The target is a CinA C-terminal domain-containing protein from Dehalococcoides.

Target sequence: MIDNLDYKLTALAGEIGQLLNKHKLSLGVTESATGGLVSHAITNIPGCSAYYLGSVTSYSNHIKQKLLGVSARILDTQGAVSMETACQMASGGRQLLGADICLSDTGIAGPDGETPSKPVGLFYLGLAAPKDVKAFERRFTGSREEIKYQAAIAVLEILKEYLKGISGG

Starting binder: SLEIFKQPQFSEPGRQIGEAAEEFGVDLEVYAEKFKEFVDENPDAEPVDWFKELDVLLDELLAEQ

Predicted structure:
């Protein structure tokens, strides 16, 4: 199960690298519950330094605010696991890292950490570009590690679709 | 004007303006118009600047209540 998810993640990171090189675009990443797994997958691809600038693992609300400029009001009212936080993590990370595109993820990997309105496996996955920002709600199932892998795959799939939209419309 | 939020890049700012109007009772149309004015006056602003301005504008609107 994990070996299959890891293979999938690696293959996707390779495809992303080819598209980023093709479009001459740089990439930054902000992570929370994935704990650096997205960044790890990207750096497994030889030559990634041509497009990958770096990441911030903003695991606490303090770091989301301090490094990425996520609104204290949004964290207090909507929480860290929210559409708003994912958008602000991605846009703040893009500015901080100086990247063309920045990704974000925030969610609940489990086995604990759910609330009445936010179950285990709930994630918001964001993408910021120079004049655009969006985030997507996803729900994953499985063990903590399986959920982290699924979230990493999903955020790279969002990036892949974005990059294909540039080239093929 | 709410027309700015028909542009895809401003859908998230628009969503946040709508949620703030509901939660805090600020005037939706006034908030939206002030954000549009910011965008019109700052064509080089990026998403991080939009969210920063939304916070500033909300604080100002709440202070007027």
């Amino acid at each position: 199960m994990i070996d299959n998810l890891d293979y999938k993640l690696t293959a996707l990171a390779g495809e992303i690298g080819q598209l980023l090189n093709k479009h001459k675009l740089s990439l930054g990443v902000t992570e929370s519950a994935t704990g650096g797994l997205v960044s790890h997958a990207i750096t497994n691809i030889p030559g990634c330094s041509a497009y990958y600038l770096g990441s911030v693992t903003s695991y606490s609300n303090h770091i989301k605010q301090k490094l990425l400029g996520v609104s204290a009001r949004i964290l207090d009212t909507q929480g860290a696991v929210s559409m708003e936080t994912a958008c602000q993590m991605a846009s703040g990370g893009r500015q901080l890292l100086g990247a063309d595109i920045c990704l974000s993820d925030t969610g609940i990997a489990g086995p604990d950490g759910e609330t009445p309105s936010k179950p285990v496996g709930l994630f918001y996955l964001g993408l910021a570009a120079p004049k655009d920002v969006k985030a997507f709600e996803r729900r994953f199932t499985g063990s903590r590690e399986e959920i982290k892998y699924q979230a990493a795959i999903a955020v790279l799939e969002i990036l892949k679709e974005y990059l294909k939209g540039i080239s093929g419309g | 004007s709410l027309e700015i939020f028909k542009q895809p890049q401003f859908s998230e700012p628009g969503r946040q303006i709508g949620e703030a109007a509901e939660e805090f009772g600020v005037d939706l149309e006034v908030y939206a118009e002030k954000f549009k004015e910011f965008v019109d006056e700052n064509p080089d602003a990026e998403p991080v600047d939009w969210f920063k301005e939304l916070d500033v504008l909300l604080d100002e609107l709440l202070a007027e209540q």

Every structure and outcome here is a computed prediction, and none comes from a binding experiment.

## Candidate 1: Glu19Gln

Glu19, in the binder's second helix, sits close to the target's Glu84, and both are negative. What happens if Glu19Gln removes the binder's charge?

Result: The mutation is predicted to be harmless, and the starting design remains the template. Gln19 rests against the target's Gln78, while the binder's Gln9 loses touch with the target's Asp132. Any relief from repulsion seems to bring no net gain.

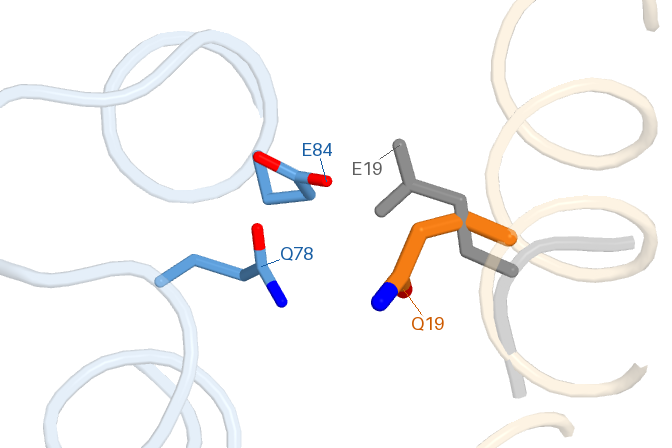
Glu19Gln beside the target's Gln78 and Glu84, with the old side chain in gray, the new one in orange and target residues in blue. These views use one predicted model apiece and draw its polar contacts as dashes; the text counts only contacts that most of the models share.

## Candidate 2: Leu62Glu

Leu62, in the binder's fourth helix, makes no consistent contact with the target. How does an acid fare here, with Leu62Glu?

Result: This one is predicted to be harmful. Glu62 forms a salt bridge with the target's Arg73, but the binder's Asp55 loses its own bridge to that arginine. The new acid probably competes with a better-placed one.

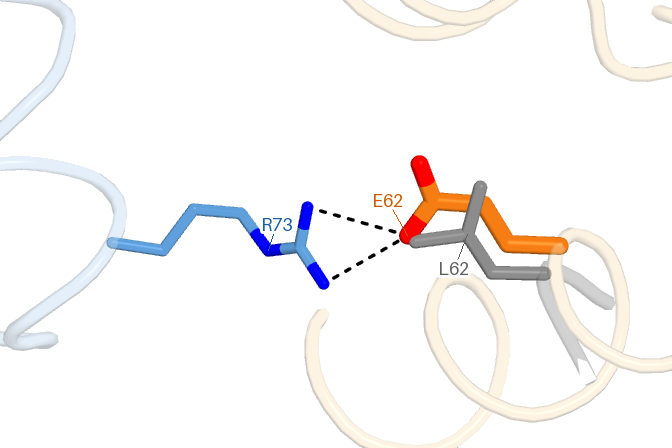
Leu62Glu and the target's Arg73.

## Candidate 3: Phe24Tyr

The binder's Phe24, in the second helix, lies against the target's Arg73. Does adding a hydroxyl with Phe24Tyr matter?

Result: The swap is predicted to be harmless but no improvement, so Phe24 stays. Tyr24 only grazes the target's Arg73 and Thr77, which suggests that snug contact here is not essential.

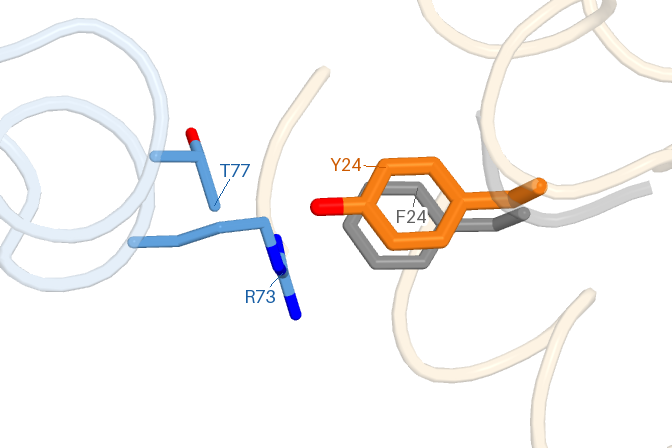
Phe24Tyr near the target's Arg73 and Thr77.

## Candidate 4: Asp55Gly

From the binder's fourth helix, Asp55 hydrogen-bonds to the target's Ser71 and forms a salt bridge with Arg73. What does removing its side chain with Asp55Gly do?

Result: The change is predicted to be very harmful, and the binder can no longer be placed reliably on the target. Glycine can make neither side-chain interaction, and its flexibility may also weaken the helix.

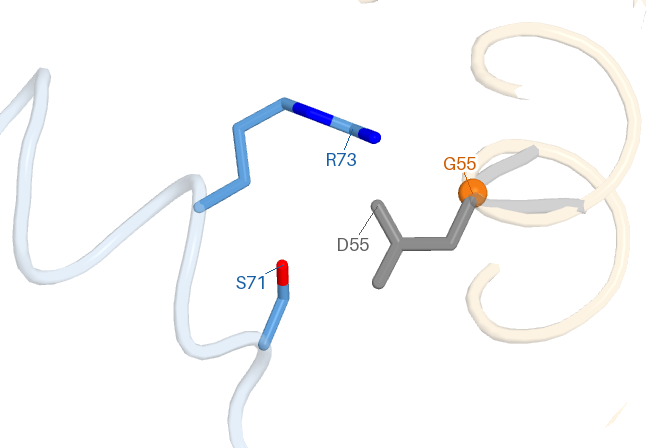
Asp55Gly, overlaid on the template's pose, with the target's Ser71 and Arg73.

## Candidate 5: Pro43Gln

Pro43, in a binder loop, hydrogen-bonds through its backbone to the target's Lys131. What follows from Pro43Gln?

Result: Glutamine is predicted to be harmless, and the template is unchanged. Gln43 makes the same backbone bond, so the side chain probably matters little to this contact.

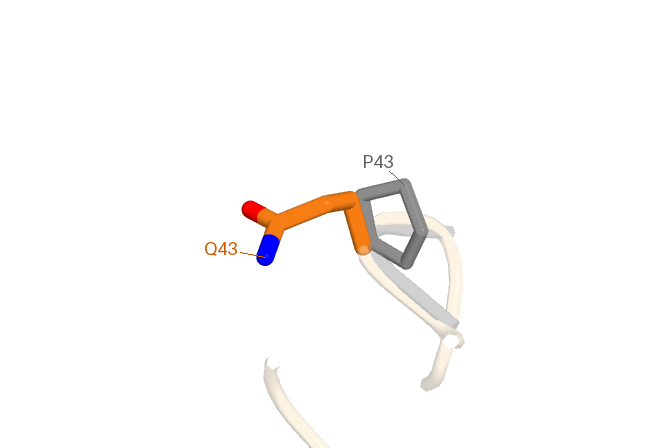
Pro43Gln, with no target residue close enough to be drawn.

## Candidate 6: Asp59Tyr

One helical turn beyond Asp55, the binder's Asp59 also forms a salt bridge with the target's Arg73. How does an aromatic ring compare, in Asp59Tyr?

Result: It is predicted to be strongly harmful, leaving the binding arrangement uncertain. Tyrosine could in principle stack against arginine, but here that seems no substitute for a compact negative charge.

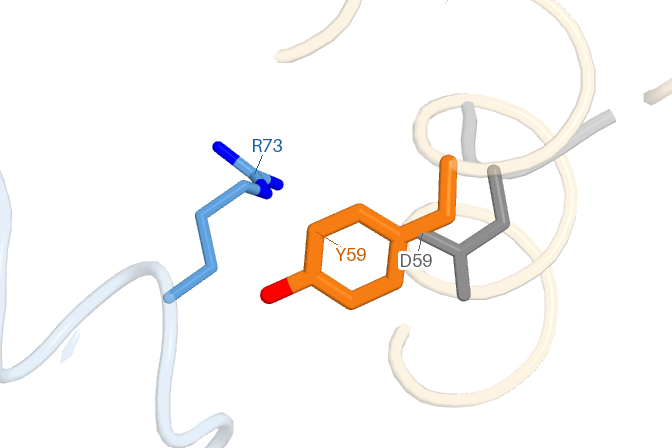
Asp59Tyr and the target's Arg73.

## Candidate 7: Val48Tyr

Val48, early in the binder's fourth helix, touches Ser91 and Gln95 on a target helix. What does the much larger side chain of Val48Tyr do?

Result: The mutation is predicted to be helpful, and this candidate becomes the template. Tyr48 keeps both contacts and also covers the target's Gly92. Glycine has no side chain, so it likely leaves room for a flat ring to lie against the helix. Elsewhere, the binder's Lys52 now touches the target's Gly69 and hydrogen-bonds to its backbone, which may contribute, while the binder's Gln9 loses contact with Asp132.

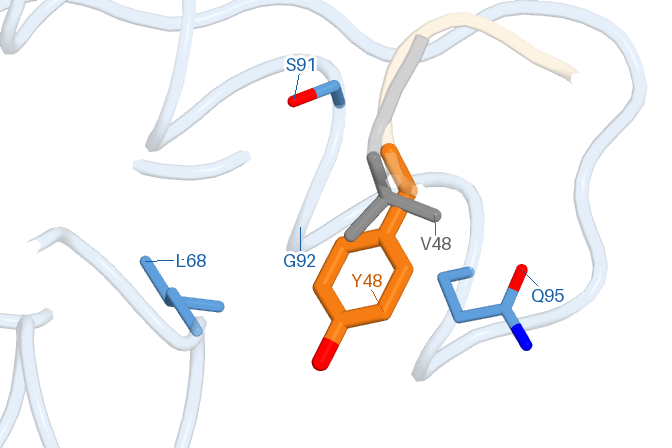
Val48Tyr among the target's Leu68, Ser91, Gly92 and Gln95.

## Candidate 8: Glu19Gln with Tyr48 in place

The binder's Glu19 still sits near the like charge of the target's Glu84. How does Glu19Gln behave on the new template?

Result: This time it is predicted to be very harmful. Gln19 lies against Glu84 with the repulsion gone, so the contacts do not explain the drop. A mutation's predicted effect on one template need not carry over to another.

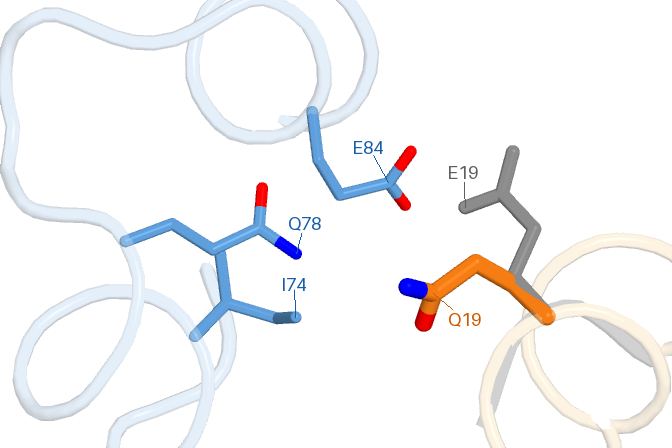
Glu19Gln with the target's Ile74, Gln78 and Glu84, the old binder overlaid on the new pose.

## Candidate 9: Gln16Glu

Gln16, in the binder's second helix, leans on the target's Glu84. What if Gln16Glu keeps the shape but adds a charge?

Result: The acid is predicted to be severely harmful, and no dependable model of the complex emerges. It would put a negative charge right against Glu84, with the binder's Glu19 already nearby, so repulsion is the likely cause.

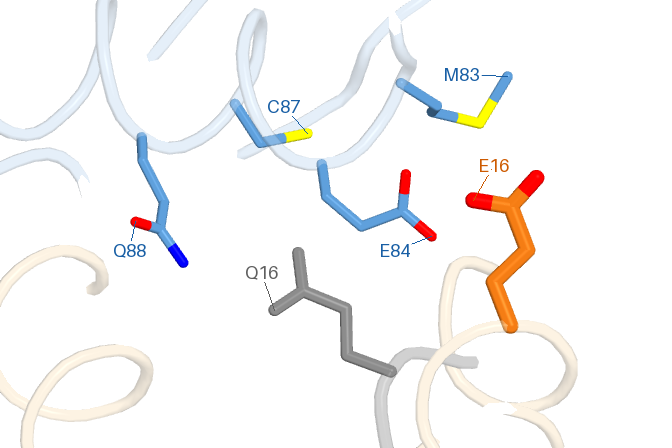
Gln16Glu, overlaid on the template's pose, with the target's Met83, Glu84, Cys87 and Gln88.

## Candidate 10: Tyr48Asn

The binder's Tyr48 spans the target's Ser91, Gly92 and Gln95. How does a small polar residue compare, in Tyr48Asn?

Result: Asparagine is predicted to be harmful. It still touches Ser91 and Gln95 and even hydrogen-bonds to the latter, but it misses Gly92, and the binder's Lys52 lets go of the target's Gly69. Valine lacked those same contacts, which suggests that broad coverage counts for more here than an added hydrogen bond.

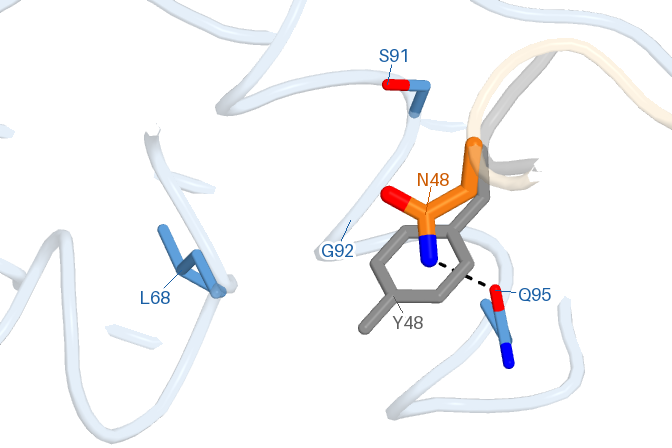
Tyr48Asn among the target's Leu68, Ser91, Gly92 and Gln95.

## Candidate 11: Trp50Glu

Trp50, in the binder's fourth helix, rests against the target's Lys131. What comes of offering that lysine an acid through Trp50Glu?

Result: The exchange is predicted to be highly harmful. Glu50 makes no lasting target contact, and the interface shifts. The binder's Phe24, Asp44 and Pro47 gain contacts, but its Arg15 loses a salt bridge to the target's Glu84, and its Ala45 loses a backbone bond to Lys131. Such scattered changes suggest that tryptophan helps hold the binder in shape.

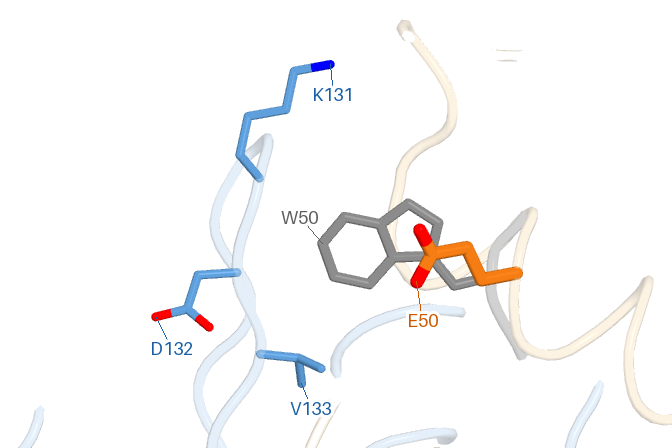
Trp50Glu near the target's Lys131, Asp132 and Val133.

## Candidate 12: Asp55Gln

The binder's Asp55 still links the target's Ser71 and Arg73. Where does Asp55Gln, with its longer, neutral side chain, leave the design?

Result: Like glycine, glutamine is predicted to be very harmful, with no trustworthy placement of the binder. Since it suits helices and can form hydrogen bonds, the shared problem is probably the loss of aspartate's charge and exact fit.

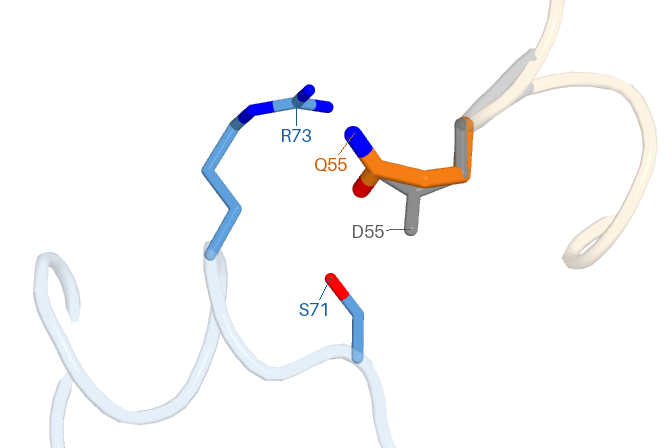
Asp55Gln, overlaid on the template's pose, with the target's Ser71 and Arg73.

## Candidate 13: Pro8Val

Pro8, in a loop near the binder's N-terminus, just brushes the target's Asp132. Does Pro8Val make a difference?

Result: Valine is predicted to be harmful, and it has no regular contact with the target. So faint a lost contact explains little, but proline's rigid ring may help set the loop's shape.

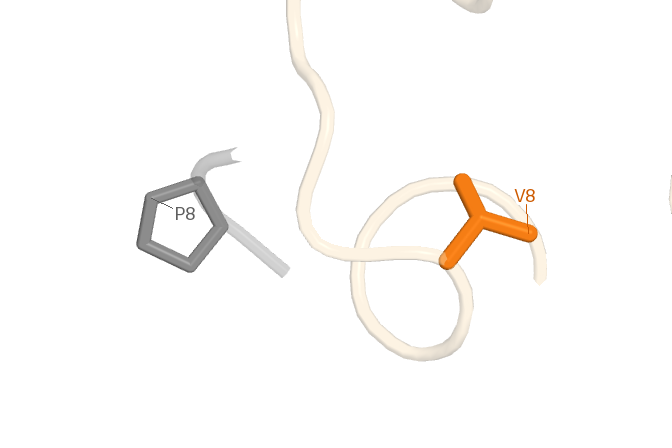
Pro8Val, with the old binder overlaid on the new pose and no target residue close enough to be drawn.

## Candidate 14: Glu46Leu

In the loop leading into the binder's fourth helix, Glu46 forms a salt bridge with the target's Arg94. What is the effect of going hydrophobic with Glu46Leu?

Result: The mutation is predicted to be strongly harmful, and the binder's position becomes uncertain. Leucine cannot pair with the arginine's charge, so an anchor is likely lost.

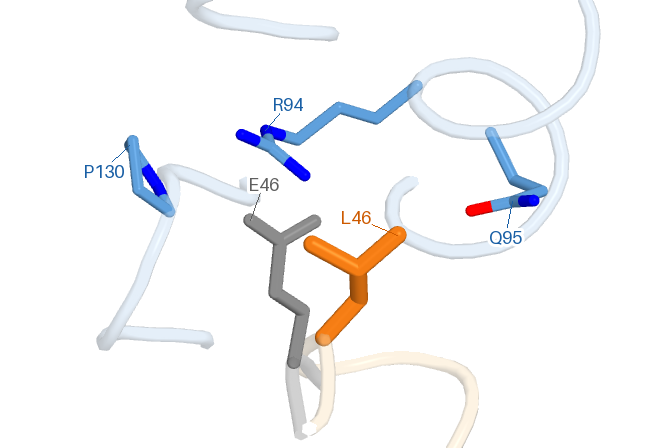
Glu46Leu, overlaid on the template's pose, with the target's Arg94, Gln95 and Pro130.

## Candidate 15: Leu58Gln

Leu58 sits between Asp55 and Asp59 on the binder's fourth helix and presses against the target's Arg73. How does the polar side chain of Leu58Gln fare?

Result: Glutamine is predicted to be very harmful, and the complex cannot be modelled with confidence. A nonpolar residue here may cradle the arginine's hydrocarbon stem, support the binder's own core, or both.

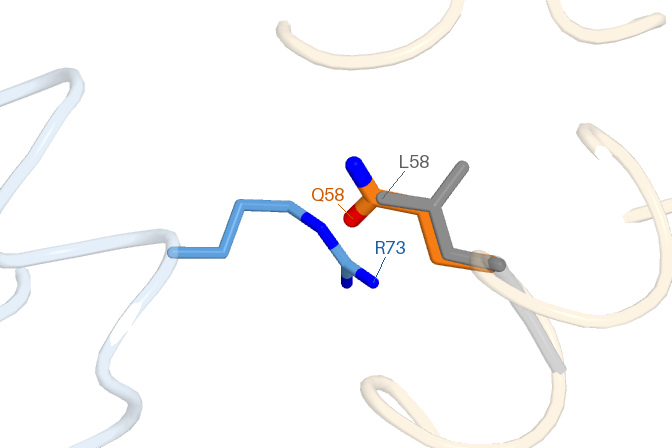
Leu58Gln, overlaid on the template's pose, with the target's Arg73.

## Candidate 16: Glu12Ile

Glu12, in the binder's second helix, touches the target's Cys87. What happens when Glu12Ile makes it hydrophobic?

Result: Isoleucine is predicted to be helpful, and it joins Tyr48 in the template. Ile12 contacts both Met83 and Cys87 on the target, a nonpolar patch that probably suits it better than it suits an acid. The binder's Gln16 also reaches the target's Ile74 and hydrogen-bonds to Gln88, and the binder's Gln9 returns to Asp132.

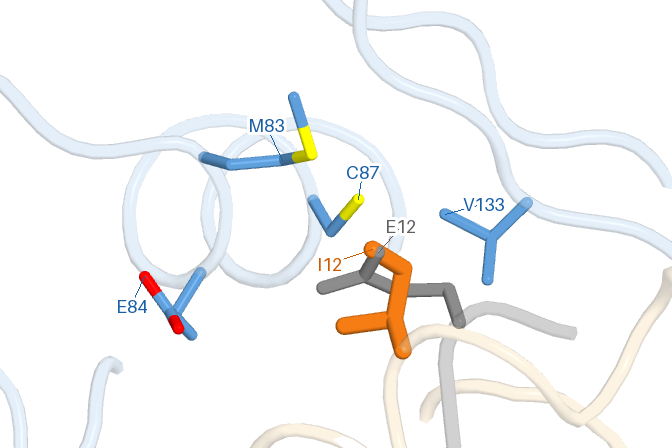
Glu12Ile with the target's Met83, Glu84, Cys87 and Val133.

## Candidate 17: Leu58Met

The binder's Leu58 still lies along the target's Arg73. What about another nonpolar residue, through Leu58Met?

Result: The substitution is predicted to be harmless, with no gain, so leucine stays. Met58 keeps the Arg73 contact. Set beside the glutamine result, this suggests that hydrophobic character matters more than exact shape.

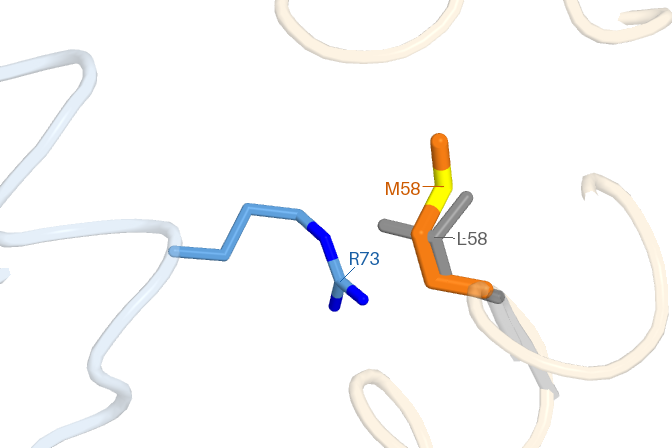
Leu58Met and the target's Arg73.

## Candidate 18: Pro13Ala

Pro13, next to Ile12 in the binder's second helix, has no consistent contact with the target. Does Pro13Ala change anything?

Result: Alanine is predicted to be helpful and is carried forward. It makes no consistent target contact either, so the benefit is presumably indirect. Alanine favors helices and may help position the binder's Ile12, Arg15 and Gln16.

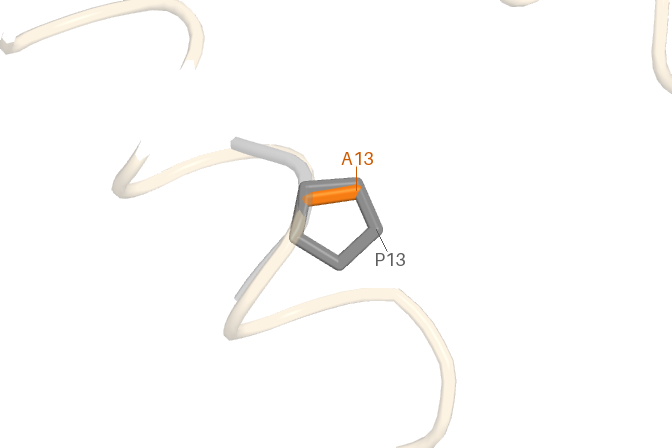
Pro13Ala, with no target residue close enough to be drawn.

## What this target wants from a binder

The best design carries Glu12Ile+Pro13Ala+Val48Tyr. It is predicted to be far better than the starting binder, with a confidently modelled interface.

Final binder: SLEIFKQPQFSIAGRQIGEAAEEFGVDLEVYAEKFKEFVDENPDAEPYDWFKELDVLLDELLAEQ

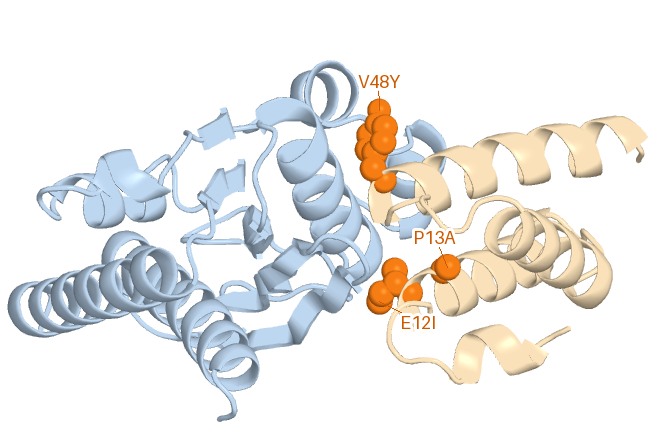
The final complex, with the target in pale blue, the binder in pale orange and the side chains that differ from the start as orange spheres.

The predictions favor acids facing the target's arginines: Asp55 and Asp59 at Arg73, and Glu46 at Arg94. Beside Arg73, they also favor leucine or methionine at binder position 58.

Along the target helix running from Met83 to Gln95, they favor hydrophobic and aromatic coverage, with Ile12 over Met83 and Cys87 and Tyr48 over Gly92. The binder's Phe51, never mutated, lies between those patches and also touches Val133. Near the target's Glu84, the modelled interface uses a positive Arg15 and a neutral Gln16.

The binder loop from Pro43 to Ala45 holds the target's Lys131 through backbone hydrogen bonds. Pro8, Ala13 and Trp50 are also favored, possibly for supporting the binder's shape.

The predictions argue against neutralizing the acids at binder positions 46, 55 and 59, shrinking the ring at 48, making 58 polar, or adding an acid at 16, 50 or 62. They also favor keeping Glu19 once Tyr48 is present, despite the like charge beside it.